A nanobody against a LysR-type helix-turn-helix protein

The surface covered by the binder is largely helical, bordered by strands and loops, and mixes charged side chains with aromatic and aliphatic ones. It belongs to an HTH LysR-type domain-containing protein from Burkholderiales, and the binder is a nanobody. Every structure and outcome here comes from computation, with nothing measured.

Target sequence: MADTAKSKPAATKKSAQKSAKPRPEVRFRMRIRSADAVALGPGKVALLEAVREYGSISAAARSLDMSYRRAWLLIDELNRSLKSPATHSEQGGQSGGGCTLTPVGETIIRLYRDVEEEAQRSCAKQIAELTRLIRS

Starting nanobody: DVQLVESGGGLVQAGGSLGLSCAASGTISRINAMGWYRQAPGKQREMVATSFSRGNIGYADSAKGRFTISRDNAKNTVYLQMNSLKPEDTAVYYCNYAELLRNGDDRDYWGQGTQVTVSS

Co-folded model of the target and the binder:
């Protein structure tokens, strides 16, 4: 004797619909400083990922809505901060020139993202407690 | 602060040549980019050529083979040699200087602009 026809699903679901508010977003923005520079941070790592994906600094910059000039400055600062460079530029680095990651560049992306993922996982309870304090 | 002083420009017949220069003064970052942008009437400002302090150079496709950017780091001065000029090269040419700040943002400085007019 199934008696689900009289259920008032629309009203209940409409209430749950409206009460499903966005939760505060948590983003880790780890920055590693050396001397007077941010050697690694979210911007430089995202740029390395884009260089890996698109194979040029011009295309990587466009994918991040970033000027070509800024992308080059960030890559230059990053490489100066490292014992070995994270990128190889091919054919002089002119507009549309190639750029690829070195093994150091690949390692940086992997480790940086691994740290972010572990922090999210390991601190999930503390993050949830913090976000419950935030006015939506 | 960085101040930019542009010179050069003017009127030239199609097929002719012009040289532009831009000297930067003030507190100059060791890692910087200097270059030239242009804006024709009714168009967006566009990059022409950029010289990075470590020697890398970028050109817009419209400039390749005709324009040459060069740099004197001791004088913090960038030069644009424009050859085989065409009427479509007519624009106001702006010098630009860019550097990174400690917080990861960048900061730009712009020259006042110099007119280049190519008559047919």
């Amino acid at each position: 004797m199934a008696d689900t026809a009289k259920s008032k699903p629309a009203a209940t679901k409409k209430s749950a619909q409206k009460s499903a508010k966005p939760r505060p977003e948590v983003r880790f923005r780890m920055r590693i400083r050396s001397a007077d520079a941010v050697a690694l941070g979210p911007g430089k790592v995202a740029l390395l990922e884009a260089v890996r994906e698109y194979g040029s600094i011009s295309a990587a910059a466009r994918s991040l809505d970033m000027s070509y000039r800024r992308a080059w400055l960030l890559i230059d600062e990053l490489n100066r901060s490292l014992k070995s460079p994270a990128t190889h530029s091919e054919q002089g680095g002119q507009s549309g020139g190639g750029c690829t990651l070195t093994p150091v560049g690949e390692t940086i992306i992997r480790l940086y993202r691994d740290v972010e993922e572990e922090a999210q996982r390991s601190c999930a309870k503390q993050i949830a407690e913090l976000t419950r304090l935030i006015r939506s | 602060d960085v101040q930019l002083v542009e010179s050069g420009g003017g009127l030239v017949q199609a097929g002719g040549s012009l040289g532009l220069s831009c000297a930067a003064s003030g507190t100059i970052s060791r890692i910087n980019a200097m270059g030239w942008y242009r804006q024709a009437p009714g168009k967006q400002r566009e990059m022409v050529a950029t010289s990075f302090s470590r020697g890398n150079i970028g050109y817009a496709d419209s400039a390749k083979g005709r324009f040459t950017i060069s740099r004197d780091n001791a004088k913090n001065t960038v030069y644009l040699q424009m050859n085989s000029l065409k009427p479509e090269d007519t624009a106001v040419y702006y010098c630009n200087y860019a550097e990174l700040l400690r917080n990861g943002d960048d900061r730009d400085y712009w020259g006042q602009g110099t007119q280049v007019t190519v008559s047919s």

Residues are numbered sequentially along each chain, not by an antibody scheme. Each trial mutates the running best, initially the starting nanobody, and mutations carry forward only where stated.

Trial 1. In CDR3, glycine 104 is changed to aspartate and aspartate 106 to glutamate. Neither old residue has assignable contacts, since the starting nanobody cannot be placed reliably. The modelled interface improves greatly, and this variant becomes the running best. Asp104 forms a salt bridge with target Lys44, lies against Val38 and Leu74, and makes a backbone hydrogen bond to Arg70, although the like-charged Glu77 is nearby. Glu106 pairs with target Arg69 and rests on Leu73. Charge complementarity probably helps, but this trial cannot divide the credit.

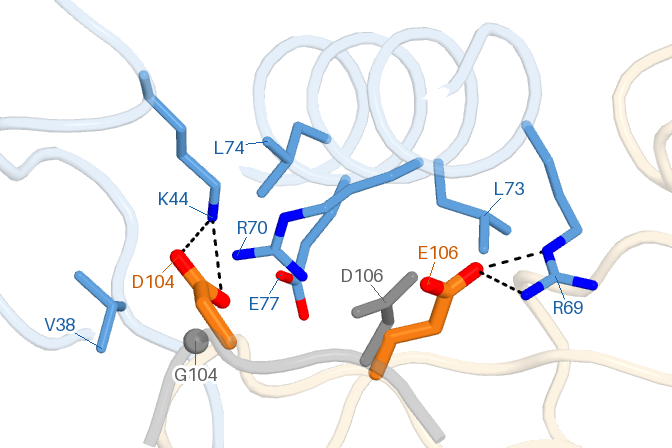
Aspartate 104 and glutamate 106 near target Lys44, Arg69, Arg70 and Leu73, with old side chains gray, new ones orange and target residues blue. These views use one predicted model apiece and draw its polar contacts as dashes; some don't hold up in repeat predictions, and the text doesn't count them.

Trial 2. Asparagine 32 in CDR1, which grazes target Leu73, is changed to proline, and aspartate 104, the partner of Lys44, to glutamate. Predicted binding is sharply reduced. Glu104 keeps the salt bridge but leaves Leu74, and Pro32 makes no lasting contact. Binder Met47 gains target Tyr68, while binder Ala33 loses Arg69 and binder Asn56 loses its hydrogen bond to Tyr68. Proline may distort CDR1, though neither mutation is isolated.

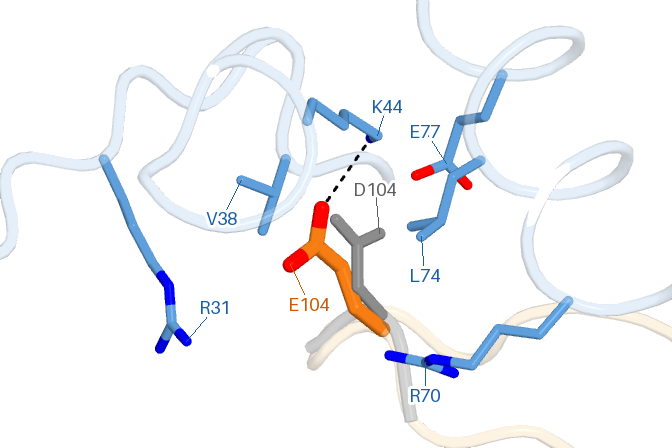
Aspartate 104 to glutamate, with target Val38, Lys44, Arg70 and Leu74.

Trial 3. Isoleucine 57 in CDR2, only lightly touching target Tyr68 and Ser95, is changed to leucine. The variant underperforms badly in silico. Leu57 still brushes Tyr68, but its neighbour Asn56 loses the hydrogen bond to that residue. The direct contacts explain little; isoleucine's branching near the backbone may help shape the loop.

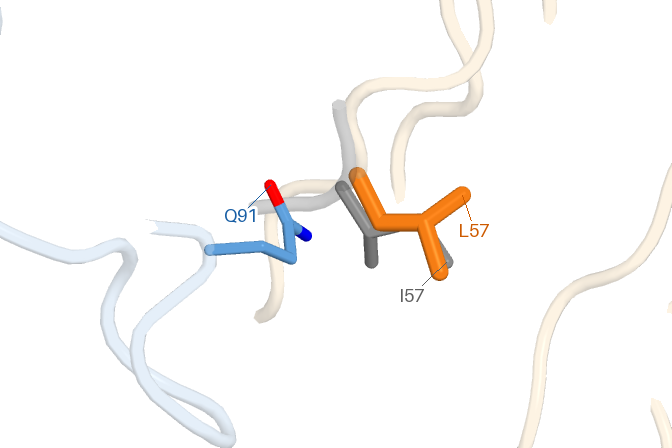
Isoleucine 57 to leucine, with target Gln91.

Trial 4. Asparagine 32 is changed to tryptophan and glutamate 99 in CDR3 to tyrosine. Both old residues just reach target Leu73. The pair is expected to reduce affinity greatly, and no dependable complex emerges. The large rings may crowd the interface or disturb the loops, and either could be responsible.

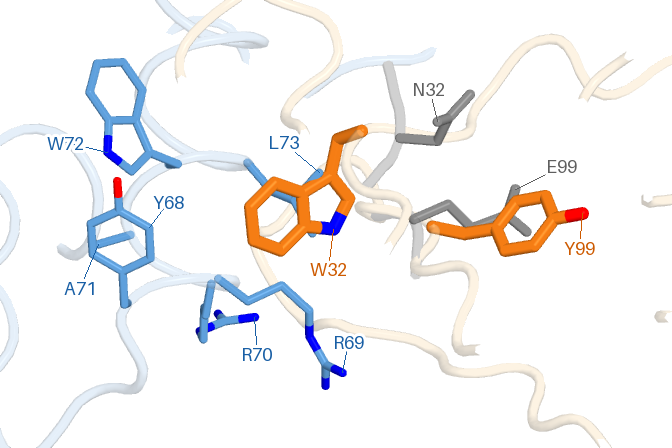
Tryptophan 32 and tyrosine 99 overlaid on the earlier pose, with target Arg69, Trp72 and Leu73.

Trial 5. Phenylalanine 52 in CDR2 is changed to isoleucine and leucine 100 in CDR3 to asparagine. Phe52 sits against target Tyr68, Arg69 and Trp72, and Leu100 against Leu73, Leu74 and Glu77. The modelled interface deteriorates severely, leaving the nanobody's position uncertain. Removing an aromatic ring while putting a polar amide beside two leucines plausibly undermines the hydrophobic centre of the contact.

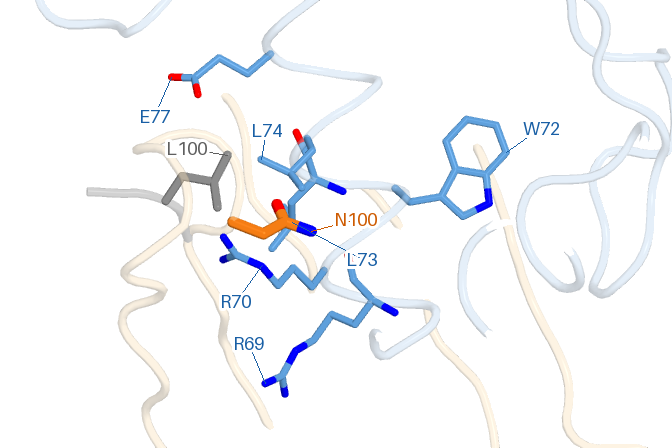
Leucine 100 to asparagine, overlaid on the earlier pose, with target Leu73, Leu74 and Glu77.

Trial 6. Asparagine 32, at the edge of target Leu73, is changed to glutamate alone. This is predicted to diminish binding drastically, with no reliable placement. So slight a contact cannot explain the loss. Since the proline and tryptophan variants also fare poorly, Asn32 may support the conformation of CDR1.

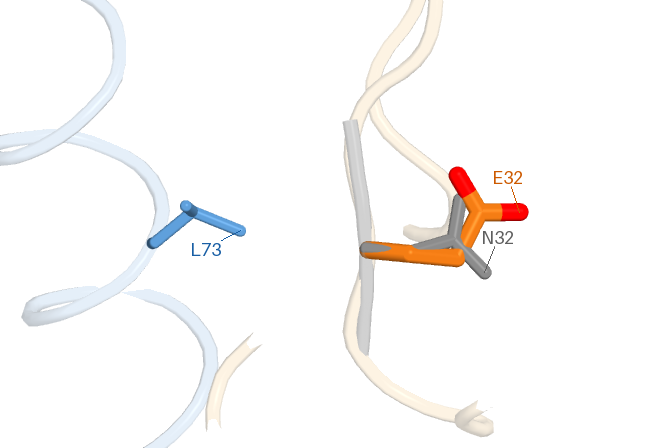
Asparagine 32 to glutamate, overlaid on the earlier pose, with target Leu73.

Trial 7. In CDR3, arginine 102 is changed to glutamate and glutamate 106 to leucine. Arg102 lies against target Asp36, near the like-charged Arg33, while Glu106 pairs with Arg69 and touches Leu73. Predicted binding is reduced. Glu102 gains a salt bridge to target Arg33, but Leu106 can only rest against Arg69 and Arg70, and binder Asp104 loses Lys44 and Val38. The new ion pair and some extra packing elsewhere apparently do not repay these losses.

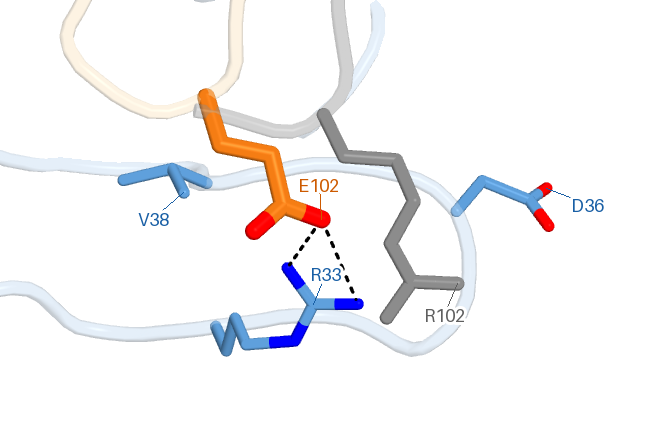
Arginine 102 to glutamate, with target Arg33, Asp36 and Val38.

Trial 8. Phenylalanine 52, nestled against target Tyr68, Arg69 and Trp72, is changed to glycine, and aspartate 104, paired with Lys44, to glutamate. The variant underperforms in silico. Glu104 preserves the aspartate's contacts, whereas Gly52 scarcely reaches Trp72 and binder Asn56 loses its hydrogen bond to Tyr68. The missing ring is the likelier cause, although the two mutations are not separated.

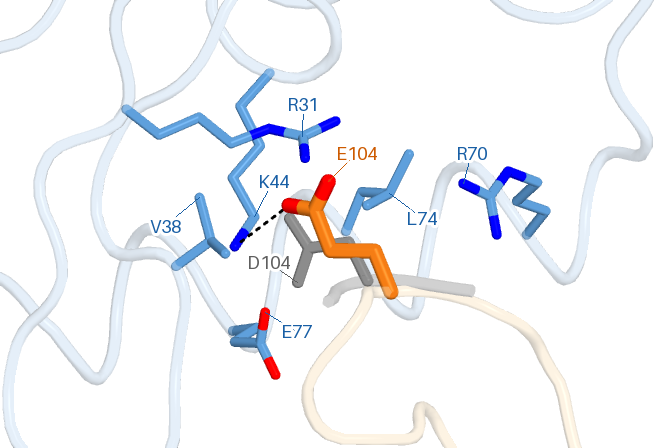
Aspartate 104 to glutamate, with target Val38, Lys44, Leu74 and Glu77.

Trial 9. Glycine 58 in CDR2 is changed to proline and alanine 98 in CDR3 to glycine. Gly58 skims target Tyr68 and Ser95, and Ala98 lies against Arg69. A large loss of affinity is expected, and the complex has no trustworthy arrangement. Proline restricts the backbone, while glycine loosens it and removes a methyl contact; either could unsettle the fit.

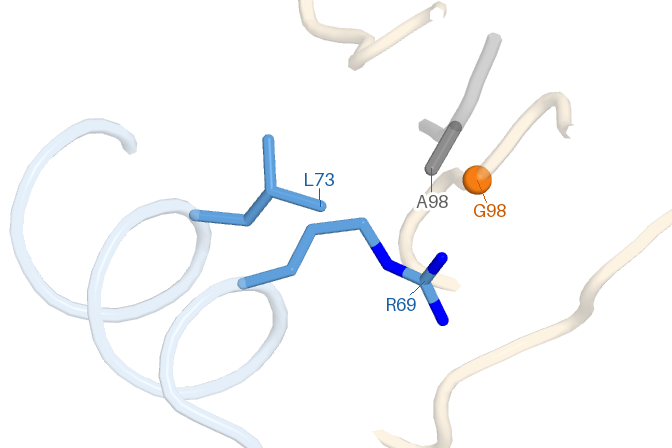
Alanine 98 to glycine, with target Arg69 and Leu73.

Trial 10. Asparagine 56 in CDR2, which hydrogen-bonds to target Tyr68 and leans on Trp72, is changed to histidine. The variant outperforms the running best in silico and replaces it. His56 retains both interactions and adds a hydrogen bond to Trp72. Its compact ring, both aromatic and polar, seems well matched to these two aromatic residues with their own polar groups.

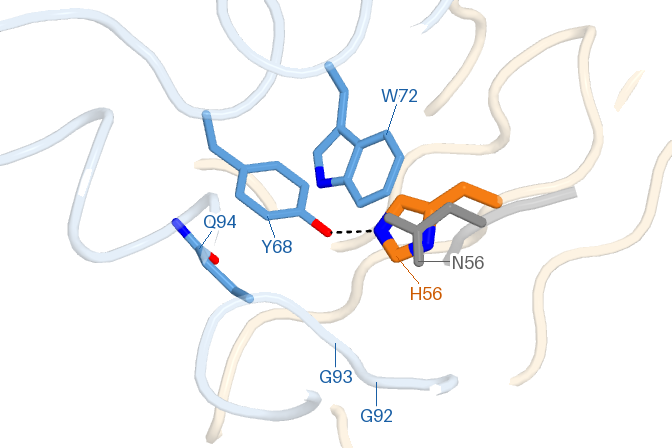
Asparagine 56 to histidine, with target Tyr68, Trp72 and Gln94.

Trial 11. Phenylalanine 52, in contact with target Tyr68, Arg69 and Trp72, is changed to tyrosine. The modelled interface deteriorates. Tyr52 trades Tyr68 for Leu73. Binder Tyr37 and Arg54 gain polar contacts with target Arg69 and Asp76, respectively, but binder Glu106 loses its packing on Leu73 and Asp108 its packing on Arg69. Together with the isoleucine and glycine variants, this suggests a site fitted closely to an unsubstituted ring.

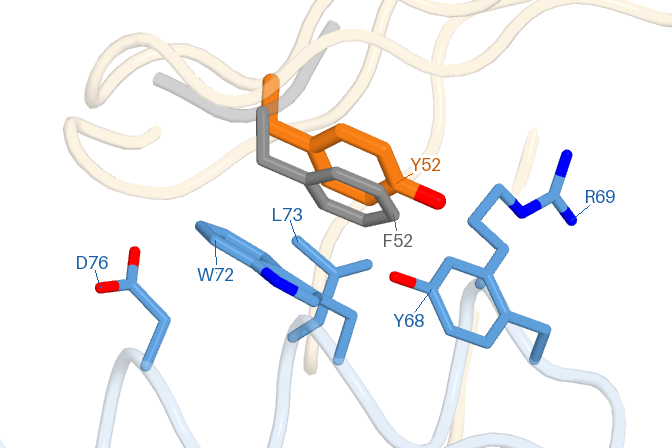
Phenylalanine 52 to tyrosine, with target Tyr68, Arg69, Trp72 and Leu73.

Trial 12. Aspartate 104, now touching target Val38, Lys44 and Arg70, is changed back to glycine. The reversal is predicted to diminish binding. Gly104 keeps only the backbone hydrogen bond to Arg70, and several other binder contacts rearrange, including a new salt bridge from Asp105 to target Arg70. This isolates a contribution from Asp104, probably through its pairing with Lys44.

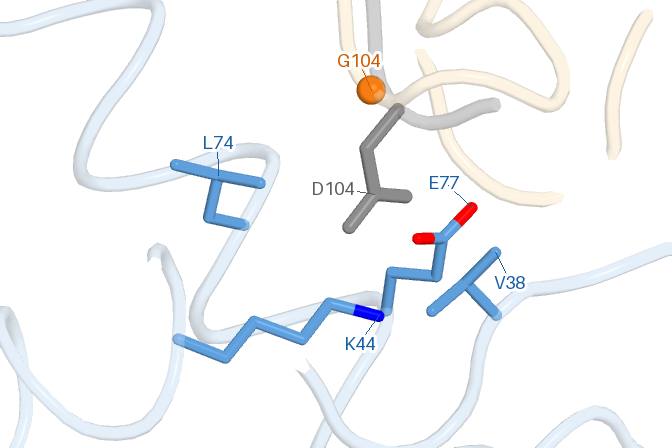
Aspartate 104 to glycine, with target Val38, Lys44, Leu74 and Glu77.

Trial 13. Phenylalanine 52 is changed to tyrosine and leucine 100 to glutamate. The former adjoins target Tyr68, Arg69 and Trp72, the latter Leu73, Leu74 and Glu77. Predicted binding is greatly reduced, and no convincing complex forms. Tyr52 alone is less damaging, which implicates Glu100. Like the earlier asparagine, it would bring a polar group against two leucines, here with a negative charge near target Glu77.

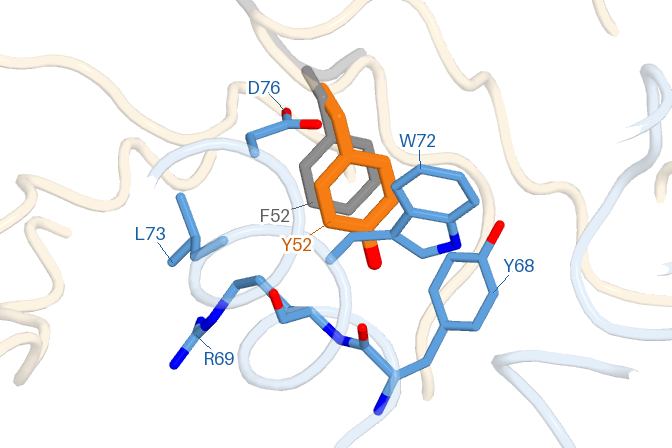
Phenylalanine 52 to tyrosine, overlaid on the earlier pose, with target Tyr68, Arg69 and Trp72.

Trial 14. Arginine 102 is changed to glycine. In the running best it pairs with target Asp36, lies against Arg33 and makes a backbone hydrogen bond to that arginine. Predicted binding is essentially unchanged, and Arg102 stays. Gly102 retains just the backbone bond. The side chain's attraction to Asp36 may be offset by repulsion from Arg33.

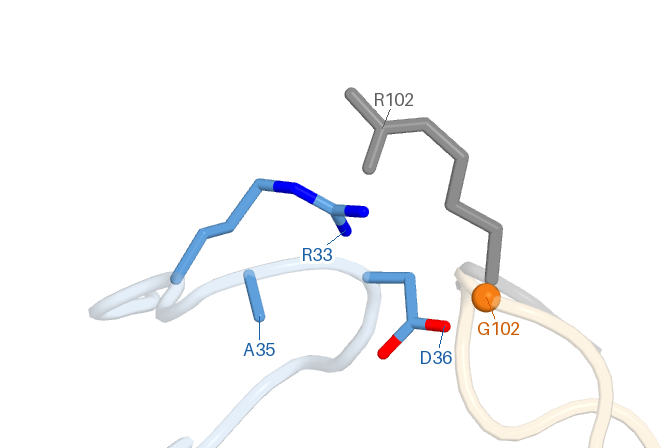
Arginine 102 to glycine, with target Arg33, Ala35 and Asp36.

Trial 15. Histidine 56, hydrogen-bonded to target Tyr68 and Trp72, is changed to arginine, and isoleucine 57, grazing Tyr68, to leucine. The modelled interface deteriorates markedly. Arg56 still touches Trp72 but loses both hydrogen bonds, reaching instead to target Gln91 and the backbone of Glu90. Leu57 makes a backbone hydrogen bond to Gln91. Arginine may be too long here, but Leu57 was already very costly alone, so the blame is uncertain.

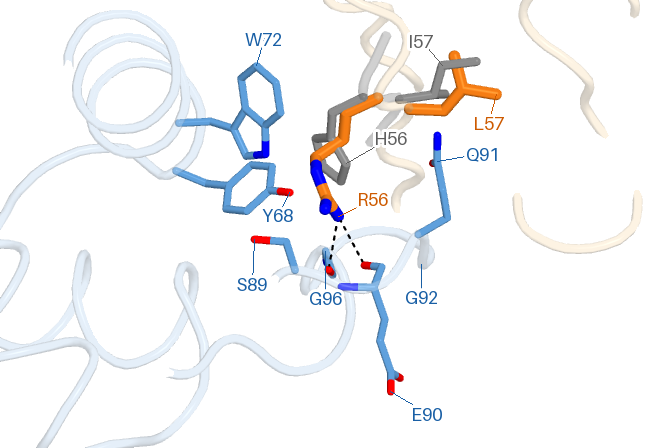
Arginine 56 and leucine 57, with target Tyr68, Trp72, Glu90 and Gln91.

The best design overall comes from trial 10 and carries asparagine 56 to histidine, glycine 104 to aspartate and aspartate 106 to glutamate. It far outperforms the starting nanobody in silico, although its predicted interface is only moderately certain.

Final nanobody: DVQLVESGGGLVQAGGSLGLSCAASGTISRINAMGWYRQAPGKQREMVATSFSRGHIGYADSAKGRFTISRDNAKNTVYLQMNSLKPEDTAVYYCNYAELLRNDDERDYWGQGTQVTVSS

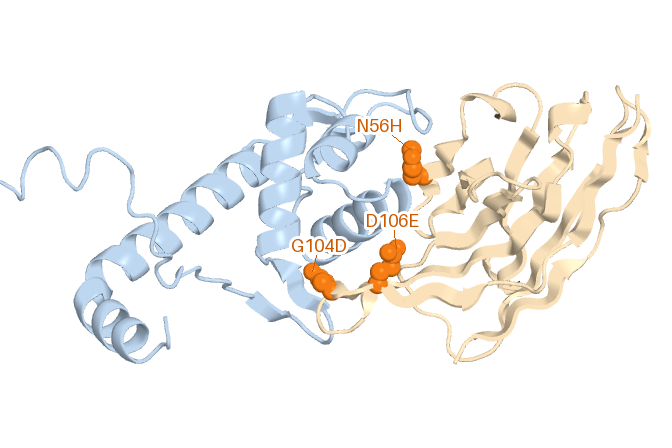
The final complex, with the target pale blue, the binder pale orange and side chains that differ from the start as orange spheres.

Against this target, the predictions favor hydrophobic packing on the helix flanked by complementary polar groups. Binder position 52 is best served by phenylalanine against target Tyr68, Arg69 and Trp72, and position 56 by histidine, which hydrogen-bonds to both aromatic residues. Position 100 appears to need a nonpolar side chain such as leucine over target Leu73 and Leu74. Acidic residues at binder positions 104 and 106 meet target Lys44 and Arg69, with firmer evidence for 104, and binder Asp108 also pairs with Arg69. The side chain at binder position 102 seems dispensable.

The predictions discourage shrinking or hydroxylating the binder's Phe52, making position 100 polar, and replacing Asn32 or Ile57, which matter despite their slight contacts. Binder Gly58, Ala98 and Glu99 are also safer left alone, although each was mutated only alongside another residue.